# Substitutions in a minibinder against a Christensenella HTH protein

The target is an HTH cro/C1-type domain-containing protein from Christensenella.

Target sequence: MVMKKFKLLRLKMYDQDITQEDIAQHIANVLNNTCSISHISDLFNGRSSWRMDEAYAVLDLLKVPHSELHKYFPKDGERSCFVQI

Starting minibinder: SDDEEAVEAKLENLYNRAVAFVPKGISDKKLKKRLKMLADALEIIFDHPDAKKYAKKFIKKLKKLLKKNKNDKDVKKVIKKLIDVYKEQLKLLN

Predicted complex (target, then binder):
Amino acid sequence: MVMKKFKLLRLKMYDQDITQEDIAQHIANVLNNTCSISHISDLFNGRSSWRMDEAYAVLDLLKVPHSELHKYFPKDGERSCFVQI
Amino acid sequence: SDDEEAVEAKLENLYNRAVAFVPKGISDKKLKKRLKMLADALEIIFDHPDAKKYAKKFIKKLKKLLKKNKNDKDVKKVIKKLIDVYKEQLKLLN
Repeated sequence: MVMKKFKLLRLKMYDQDITQEDIAQHIANVLNNTCSISHISDLFNGRSSWRMDEAYAVLDLLKVPHSELHKYFPKDGERSCFVQI
Repeated sequence: SDDEEAVEAKLENLYNRAVAFVPKGISDKKLKKRLKMLADALEIIFDHPDAKKYAKKFIKKLKKLLKKNKNDKDVKKVIKKLIDVYKEQLKLLN
């Protein structure tokens, strides 16, 4: 089975009806920068690395405490970040 | 285990079917994106320890969307098909 990267992050977005376009807009607004849909796609597919300020902005949008950063943004977007075994 | 691999293959088949039918007949871009997210969620939740809970929650979201679109036959057909796929996933998860 093909496993998507950042599964917990994606699930949280589905639960809150937040799209990648919403993520891009939020990052652009909060960080006072441009944030293209192409850049977000690269991040979610692991072609580019999340910056810490981008990741914290996403956690703020999703109302997730920053202490849970590693749960939602694991190293290399690990295919499973729910439960091992 | 071989049983888990058989279940995973059936779950992947359900996901592939949902992805194939969801874009058809829906002109509302926001609704199409939302339904695509709910189809993608099938693949995301299948190995989650709370998969049944999420599947039931997403069925509720789909039923709310069905009510909001009760006057659009094409949209209703797609939403009903996606609900049926989620119900089939629930059976496989039991």

All structures and binding effects here are computed predictions, not measurements.

(1) The binder takes tyrosine in place of Arg34 and asparagine in place of Asp47, and ranks about the same. Tyr34 trades a salt bridge to target Asp17 for a hydrogen bond and packing, while Asn47 gives up the bridge to target Lys7. Neither bridge seems essential. The starting design remains the running best.

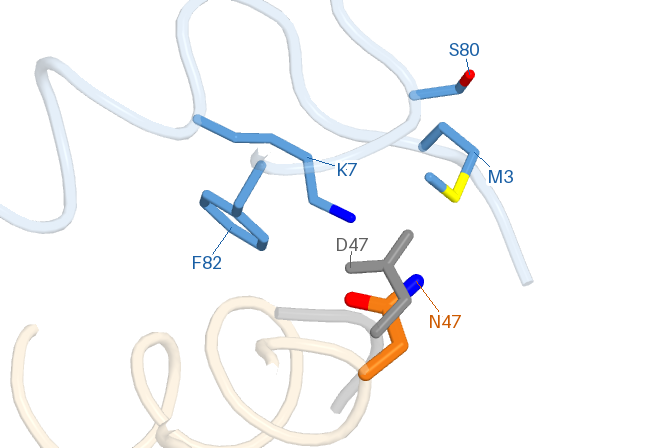
Asparagine (orange) in place of Asp47 (gray), with target Lys7 and Phe82 in blue. Here and below, any dashes link polar atoms that lie close in one sampled model; a bond that most other predictions lack is treated as absent in the text.

(2) With histidine in place of Tyr15 and valine in place of Ile44, predicted affinity is higher, and this becomes the running best. Position 15 only grazes the target either way. The smaller Val44 keeps target Lys7 and Tyr14 but releases Lys4, so the contacts leave the gain unexplained.

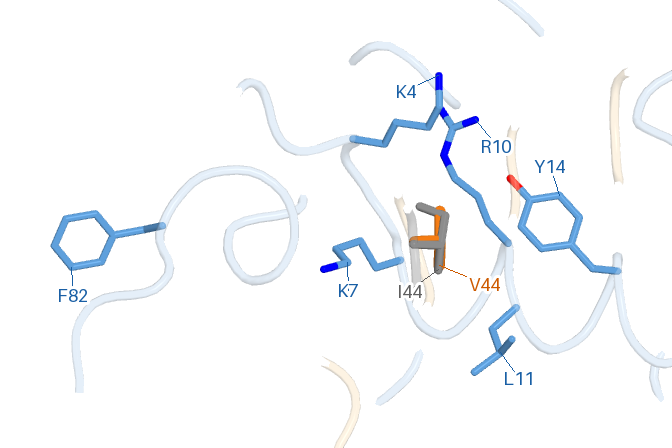
Valine in place of Ile44, with target Lys4, Lys7 and Tyr14.

(3) Aspartate in place of Asn16 and arginine in place of Met37 are together expected to hurt. Position 16 makes no lasting contact. Arg37 still lies against target Tyr14 and Thr19 but loses Ile18, so it may add a charge here without gaining a partner.

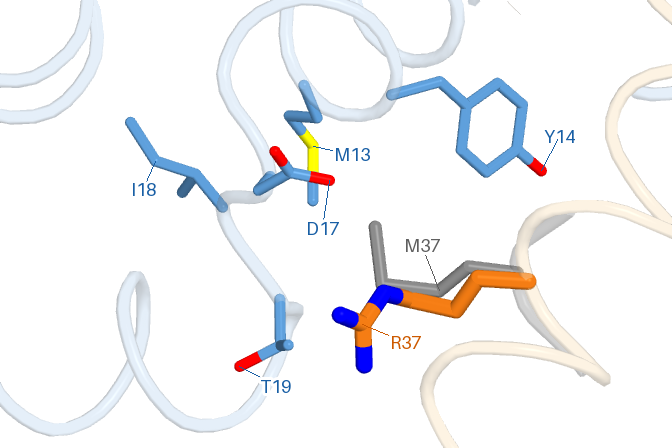
Arginine in place of Met37, with target Tyr14, Ile18 and Thr19.

(4) A mutant with alanine in place of Glu43 and aspartate in place of Val44 ranks worse. Binder positions 40 and 43 both lose their packing against target Lys4. Asp44 hydrogen-bonds to target Tyr14, but that may not repay the cost of stripping water from a carboxylate.

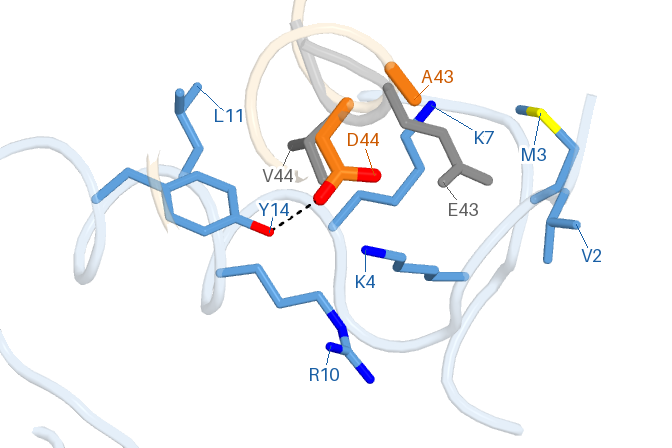
Alanine in place of Glu43 and aspartate in place of Val44, with target Lys4, Lys7 and Tyr14.

(5) Combining aspartate in place of Asn16 with arginine in place of both Lys33 and Met37 makes predicted affinity far lower. The contact losses of mutant 3 recur, and position 33 also loses its salt bridge to target Glu21, a plausible reason for the larger drop.

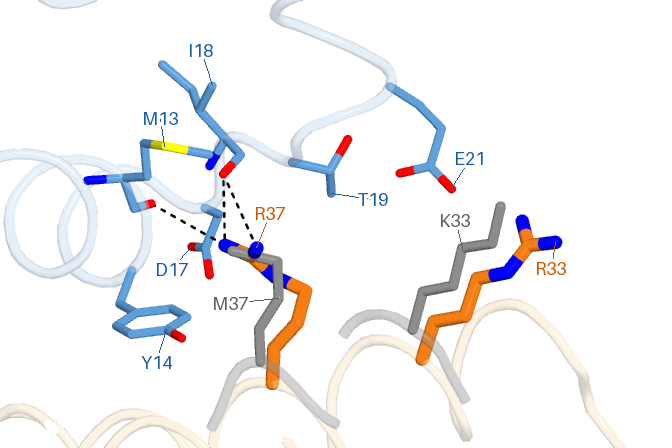
Arginine in place of Lys33 and Met37, with target Tyr14, Thr19 and Glu21.

(6) Arginine in place of Lys33 and Met37, with Asn16 left alone, is inferior by the score. The bridge to target Glu21 and the packing on target Ile18 again disappear. The penalty is milder than in mutant 5, suggesting that binder Asp16 carries a cost its contacts do not reveal.

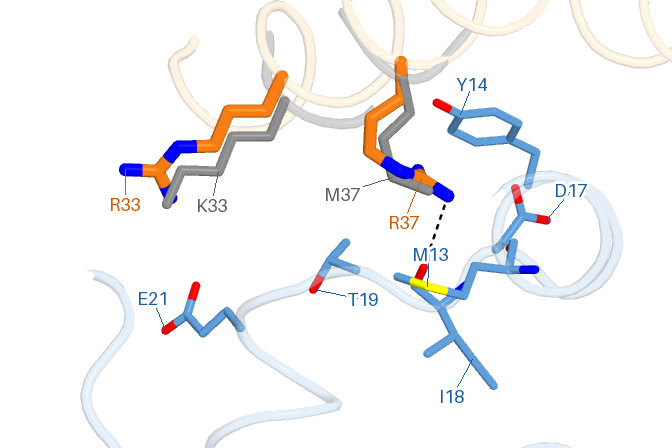
Arginine in place of Lys33 and Met37, with target Ile18 and Glu21.

(7) Glutamine in place of Leu11, aspartate in place of Phe46 and phenylalanine in place of Tyr54 are predicted to stabilize the complex greatly, and all three are carried forward. The binder shifts, leaving target Ile18, Thr19 and Glu21. Where Tyr54 touched only target Leu11, Phe54 also meets Leu8, Lys12 and Asp15; without a hydroxyl, the ring may settle more closely against this helix. Position 46 moves from target Met1 and Met3 to Lys7, while Gln11 has no stable partner. No single substitution can claim the gain.

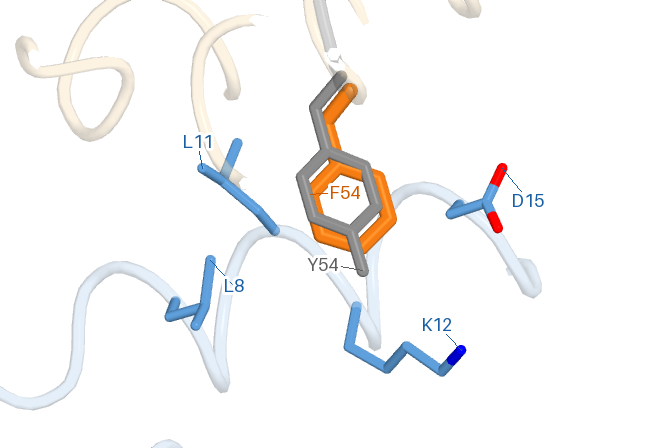
Phenylalanine in place of Tyr54, with target Leu8, Leu11, Lys12 and Asp15, the old binder overlaid on the new pose.

(8) Restoring phenylalanine in place of Asp46 and tyrosine in place of Phe54 ranks far worse. The binder slides back toward target Ile18, Thr19 and Glu21, Tyr54 holds only target Leu11, and Phe46 finds no lasting contact. Binder Gln11 is still present, so the preceding gain appears to need Asp46, Phe54 or both.

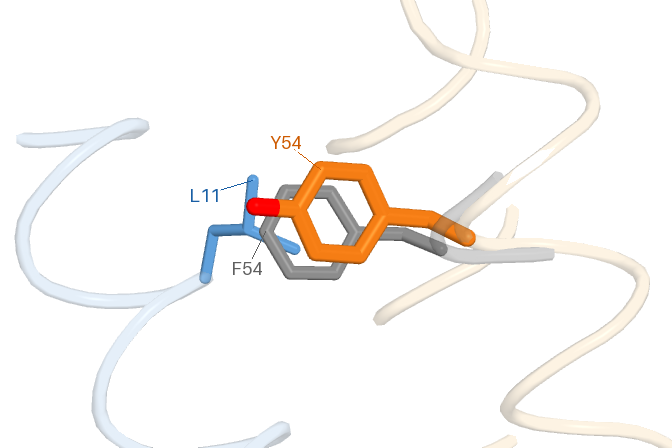
Tyrosine in place of Phe54, with target Leu11, the old binder overlaid on the new pose.

(9) With arginine in place of Lys33 and phenylalanine in place of Asp46, predicted affinity is much lower. Arg33 merely brushes the target, position 46 leaves target Lys7, and a shift in pose pulls Val44 off target Arg10 and Leu11. Phe54 alone evidently cannot hold the arrangement. Losing Asp46, shared with mutant 8, is the likelier cause.

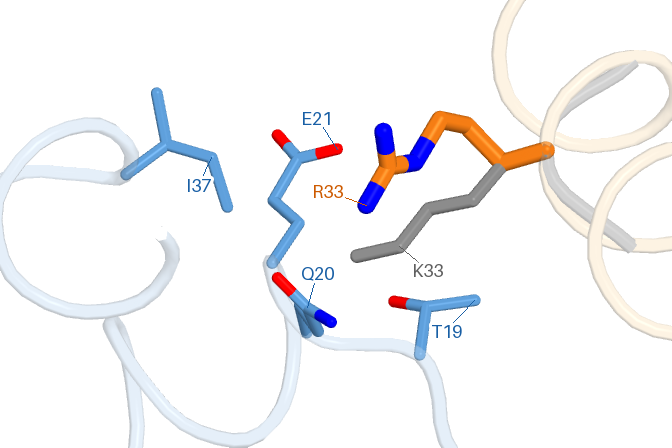
Arginine in place of Lys33, with target Thr19 and Glu21, the old binder overlaid on the new pose.

(10) Valine in place of Phe58 and glycine in place of Lys61 are expected to hurt badly. The mutant cannot be placed reliably, so its contacts are unknown. It removes a ring that covered target Tyr14 and Asp15, and a lysine that held that aspartate by both side chain and backbone. Glycine may also loosen the binder's third helix.

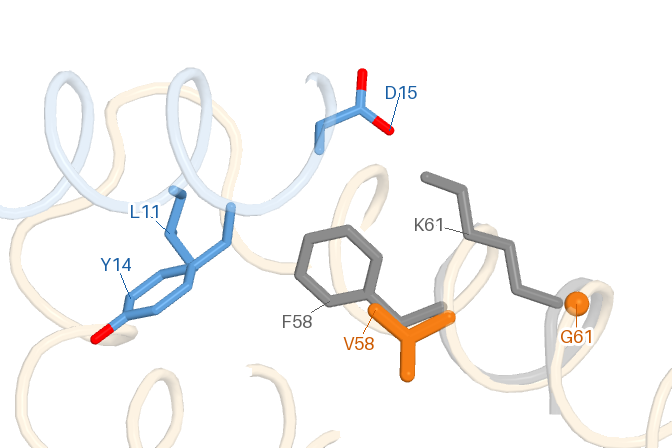
Valine in place of Phe58 and glycine in place of Lys61, overlaid on the earlier pose, with target Tyr14 and Asp15.

(11) Arginine in place of Lys33 and Met37, made on the current running best, ranks better and is kept. Position 33 previously had no partner, and Met37 offered only packing. Both arginines now form salt bridges with target Asp17, and Arg37 hydrogen-bonds to the backbone of target Ile18 while staying against Tyr14. The same pair hurts in mutant 6; the intervening shift in pose probably brings the acid within reach.

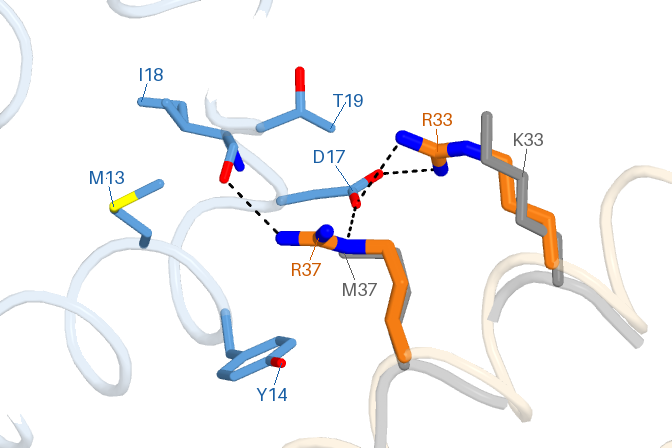
Arginine in place of Lys33 and Met37, with target Tyr14, Asp17 and Ile18.

(12) Valine in place of Ala41, tryptophan in place of Val44 and tyrosine in place of Asp46 are predicted to destabilize the complex severely. Positions 41 and 44 keep their neighbors, and Trp44 adds a backbone hydrogen bond to target Lys7, but the binder shifts, perhaps pushed by the added bulk. Arg37 loses its polar contacts, and the salt bridge that Asp46 makes to target Arg79 in the running best is gone.

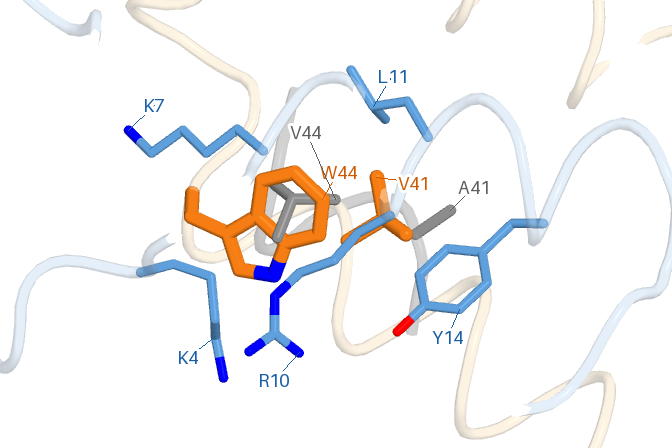
Valine in place of Ala41 and tryptophan in place of Val44, with target Lys7, Leu11 and Tyr14.

(13) The mutant with aspartate in place of Glu8 and valine in place of Ala41 is inferior by the score. Asp8 gains packing on target Met3, and Val41 still meets target Tyr14. However, Arg37 loses its hydrogen bond and Ile45 leaves target Leu11, suggesting that valine props the surfaces apart where alanine fits closely.

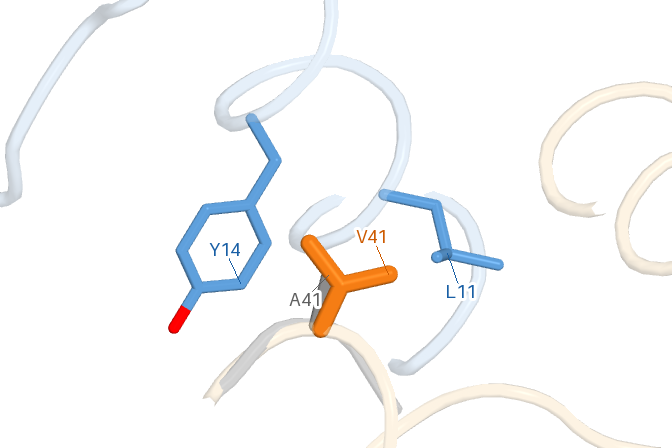
Valine in place of Ala41, with target Leu11 and Tyr14.

(14) Valine in place of both His48 and Ala51 lowers predicted affinity. Position 48 exchanges target Arg79 for Ser80 and Cys81. Val51 presses on target Leu8 and Leu11, which alanine only skimmed, but neighboring Asp50 loses its packing on target Leu8 and Lys71. The new contacts may displace more useful ones.

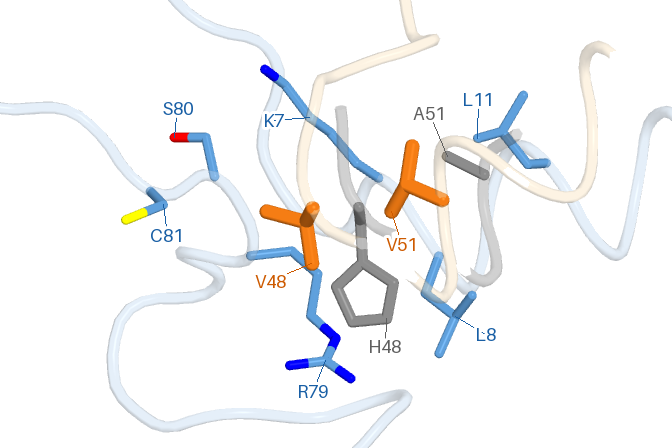
Valine in place of His48 and Ala51, with target Leu8, Leu11 and Arg79.

(15) With valine in place of Arg37 and leucine in place of Ile45, the design ranks far worse. Leu45 preserves contact with target Leu11, and Val37 with target Tyr14, but valine cannot make arginine's bonds to target Asp17 and Ile18. That loss probably matters most, although binder Asp50 also loses packing.

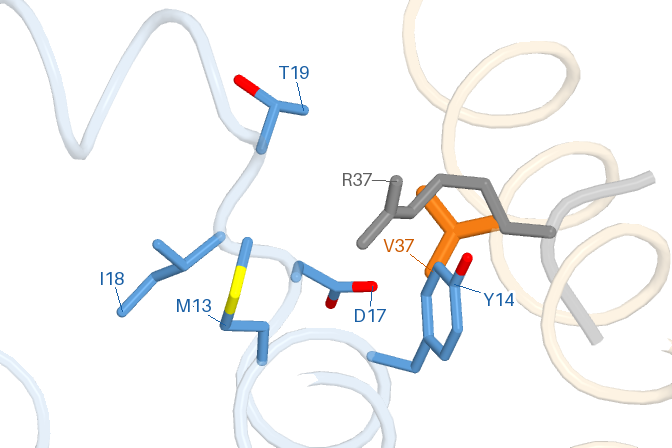
Valine in place of Arg37, with target Tyr14, Asp17 and Ile18.

(16) Lysine in place of Phe21 and Arg33, plus asparagine in place of Asp50, is expected to hurt. Position 21 stays out of contact. Lys33 fails to keep the bridge to target Asp17, and neutral Asn50 loses the one to target Lys71. New bridges elsewhere, to target Lys4 and Lys7, apparently do not compensate.

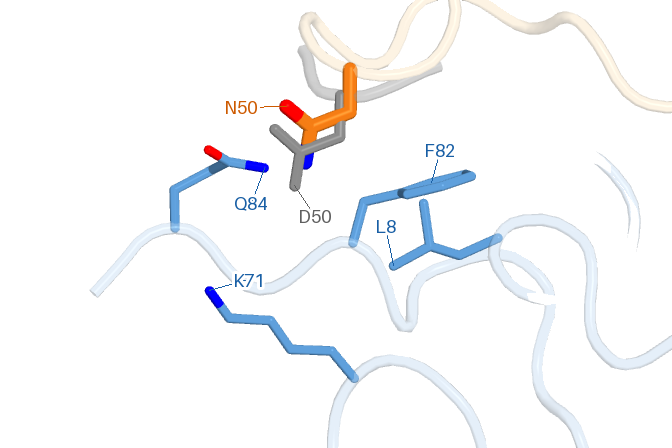
Asparagine in place of Asp50, with target Leu8 and Lys71.

(17) Methionine in place of Ala41, isoleucine in place of Phe54 and valine in place of Phe58 give far lower predicted affinity, with no trustworthy pose. In the running best, the two rings cover the target helix from Leu8 to Asp15. Smaller branched side chains may not fill that space, and methionine may crowd target Tyr14.

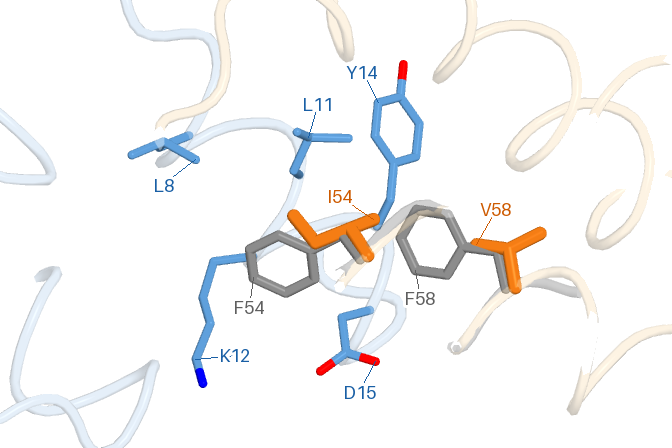
Isoleucine in place of Phe54 and valine in place of Phe58, overlaid on the earlier pose, with target Leu8, Leu11 and Tyr14.

(18) A mutant with leucine in place of Ala41 and tyrosine in place of both Phe54 and Phe58 is far inferior by the score. Its placement is also uncertain. The rings survive, but their hydroxyls may be costly to bury near target Leu11, consistent with mutant 8. The larger Leu41 could equally be responsible.

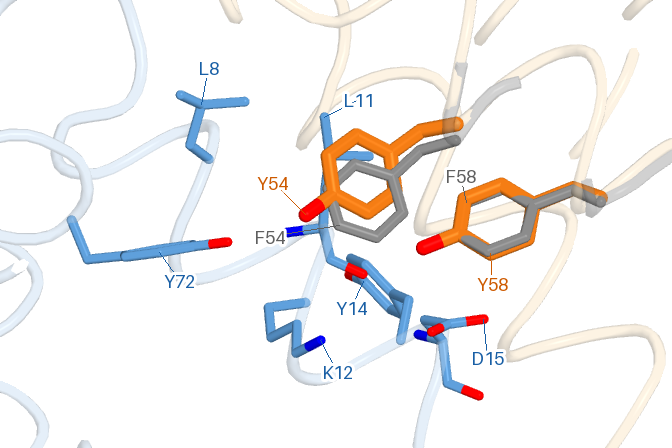
Tyrosine in place of Phe54 and Phe58, overlaid on the earlier pose, with target Leu11, Tyr14 and Asp15.

(19) Glutamate in place of Ile45 and methionine in place of His48 are predicted to destabilize the complex. Glu45 still touches target Leu11, but a charge probably suits that nonpolar neighbor poorly. Met48 loses histidine's contact with target Arg79.

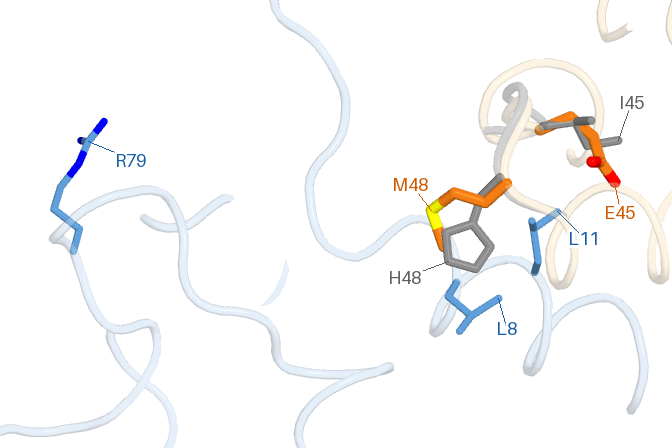
Glutamate in place of Ile45 and methionine in place of His48, with target Leu11 and Arg79.

The best design overall is mutant 11, which ranks far better than the start and has a confidently predicted interface. It carries Gln11, His15, Arg33, Arg37, Val44, Asp46 and Phe54.

Final sequence: SDDEEAVEAKQENLHNRAVAFVPKGISDKKLKRRLKRLADALEVIDDHPDAKKFAKKFIKKLKKLLKKNKNDKDVKKVIKKLIDVYKEQLKLLN

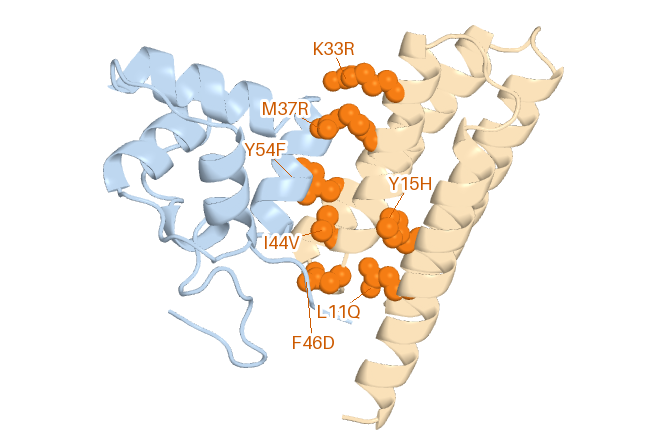
The final complex, with the target pale blue, the binder pale orange and side chains that differ from the start as orange spheres.

The predictions favor a close-fitting nonpolar center over target Leu11 and Tyr14: phenylalanine at binder positions 54 and 58, a small alanine at 41, valine at 44 and isoleucine at 45. Around it they favor complementary charges, with Arg33 and Arg37 facing target Asp17, Lys57 and Lys61 facing target Asp15, Asp50 facing target Lys71, and Asp46, alongside His48, facing target Arg79.

They disfavor extra bulk at binder positions 41 and 44, acids at 44 and 45, aromatic rings at 46, and tyrosine or smaller branched side chains at 54 and 58. Because every mutant combines substitutions, these preferences are inferences. They also depend on context: the arginine pair is expected to help only after the binder has shifted its position on the target.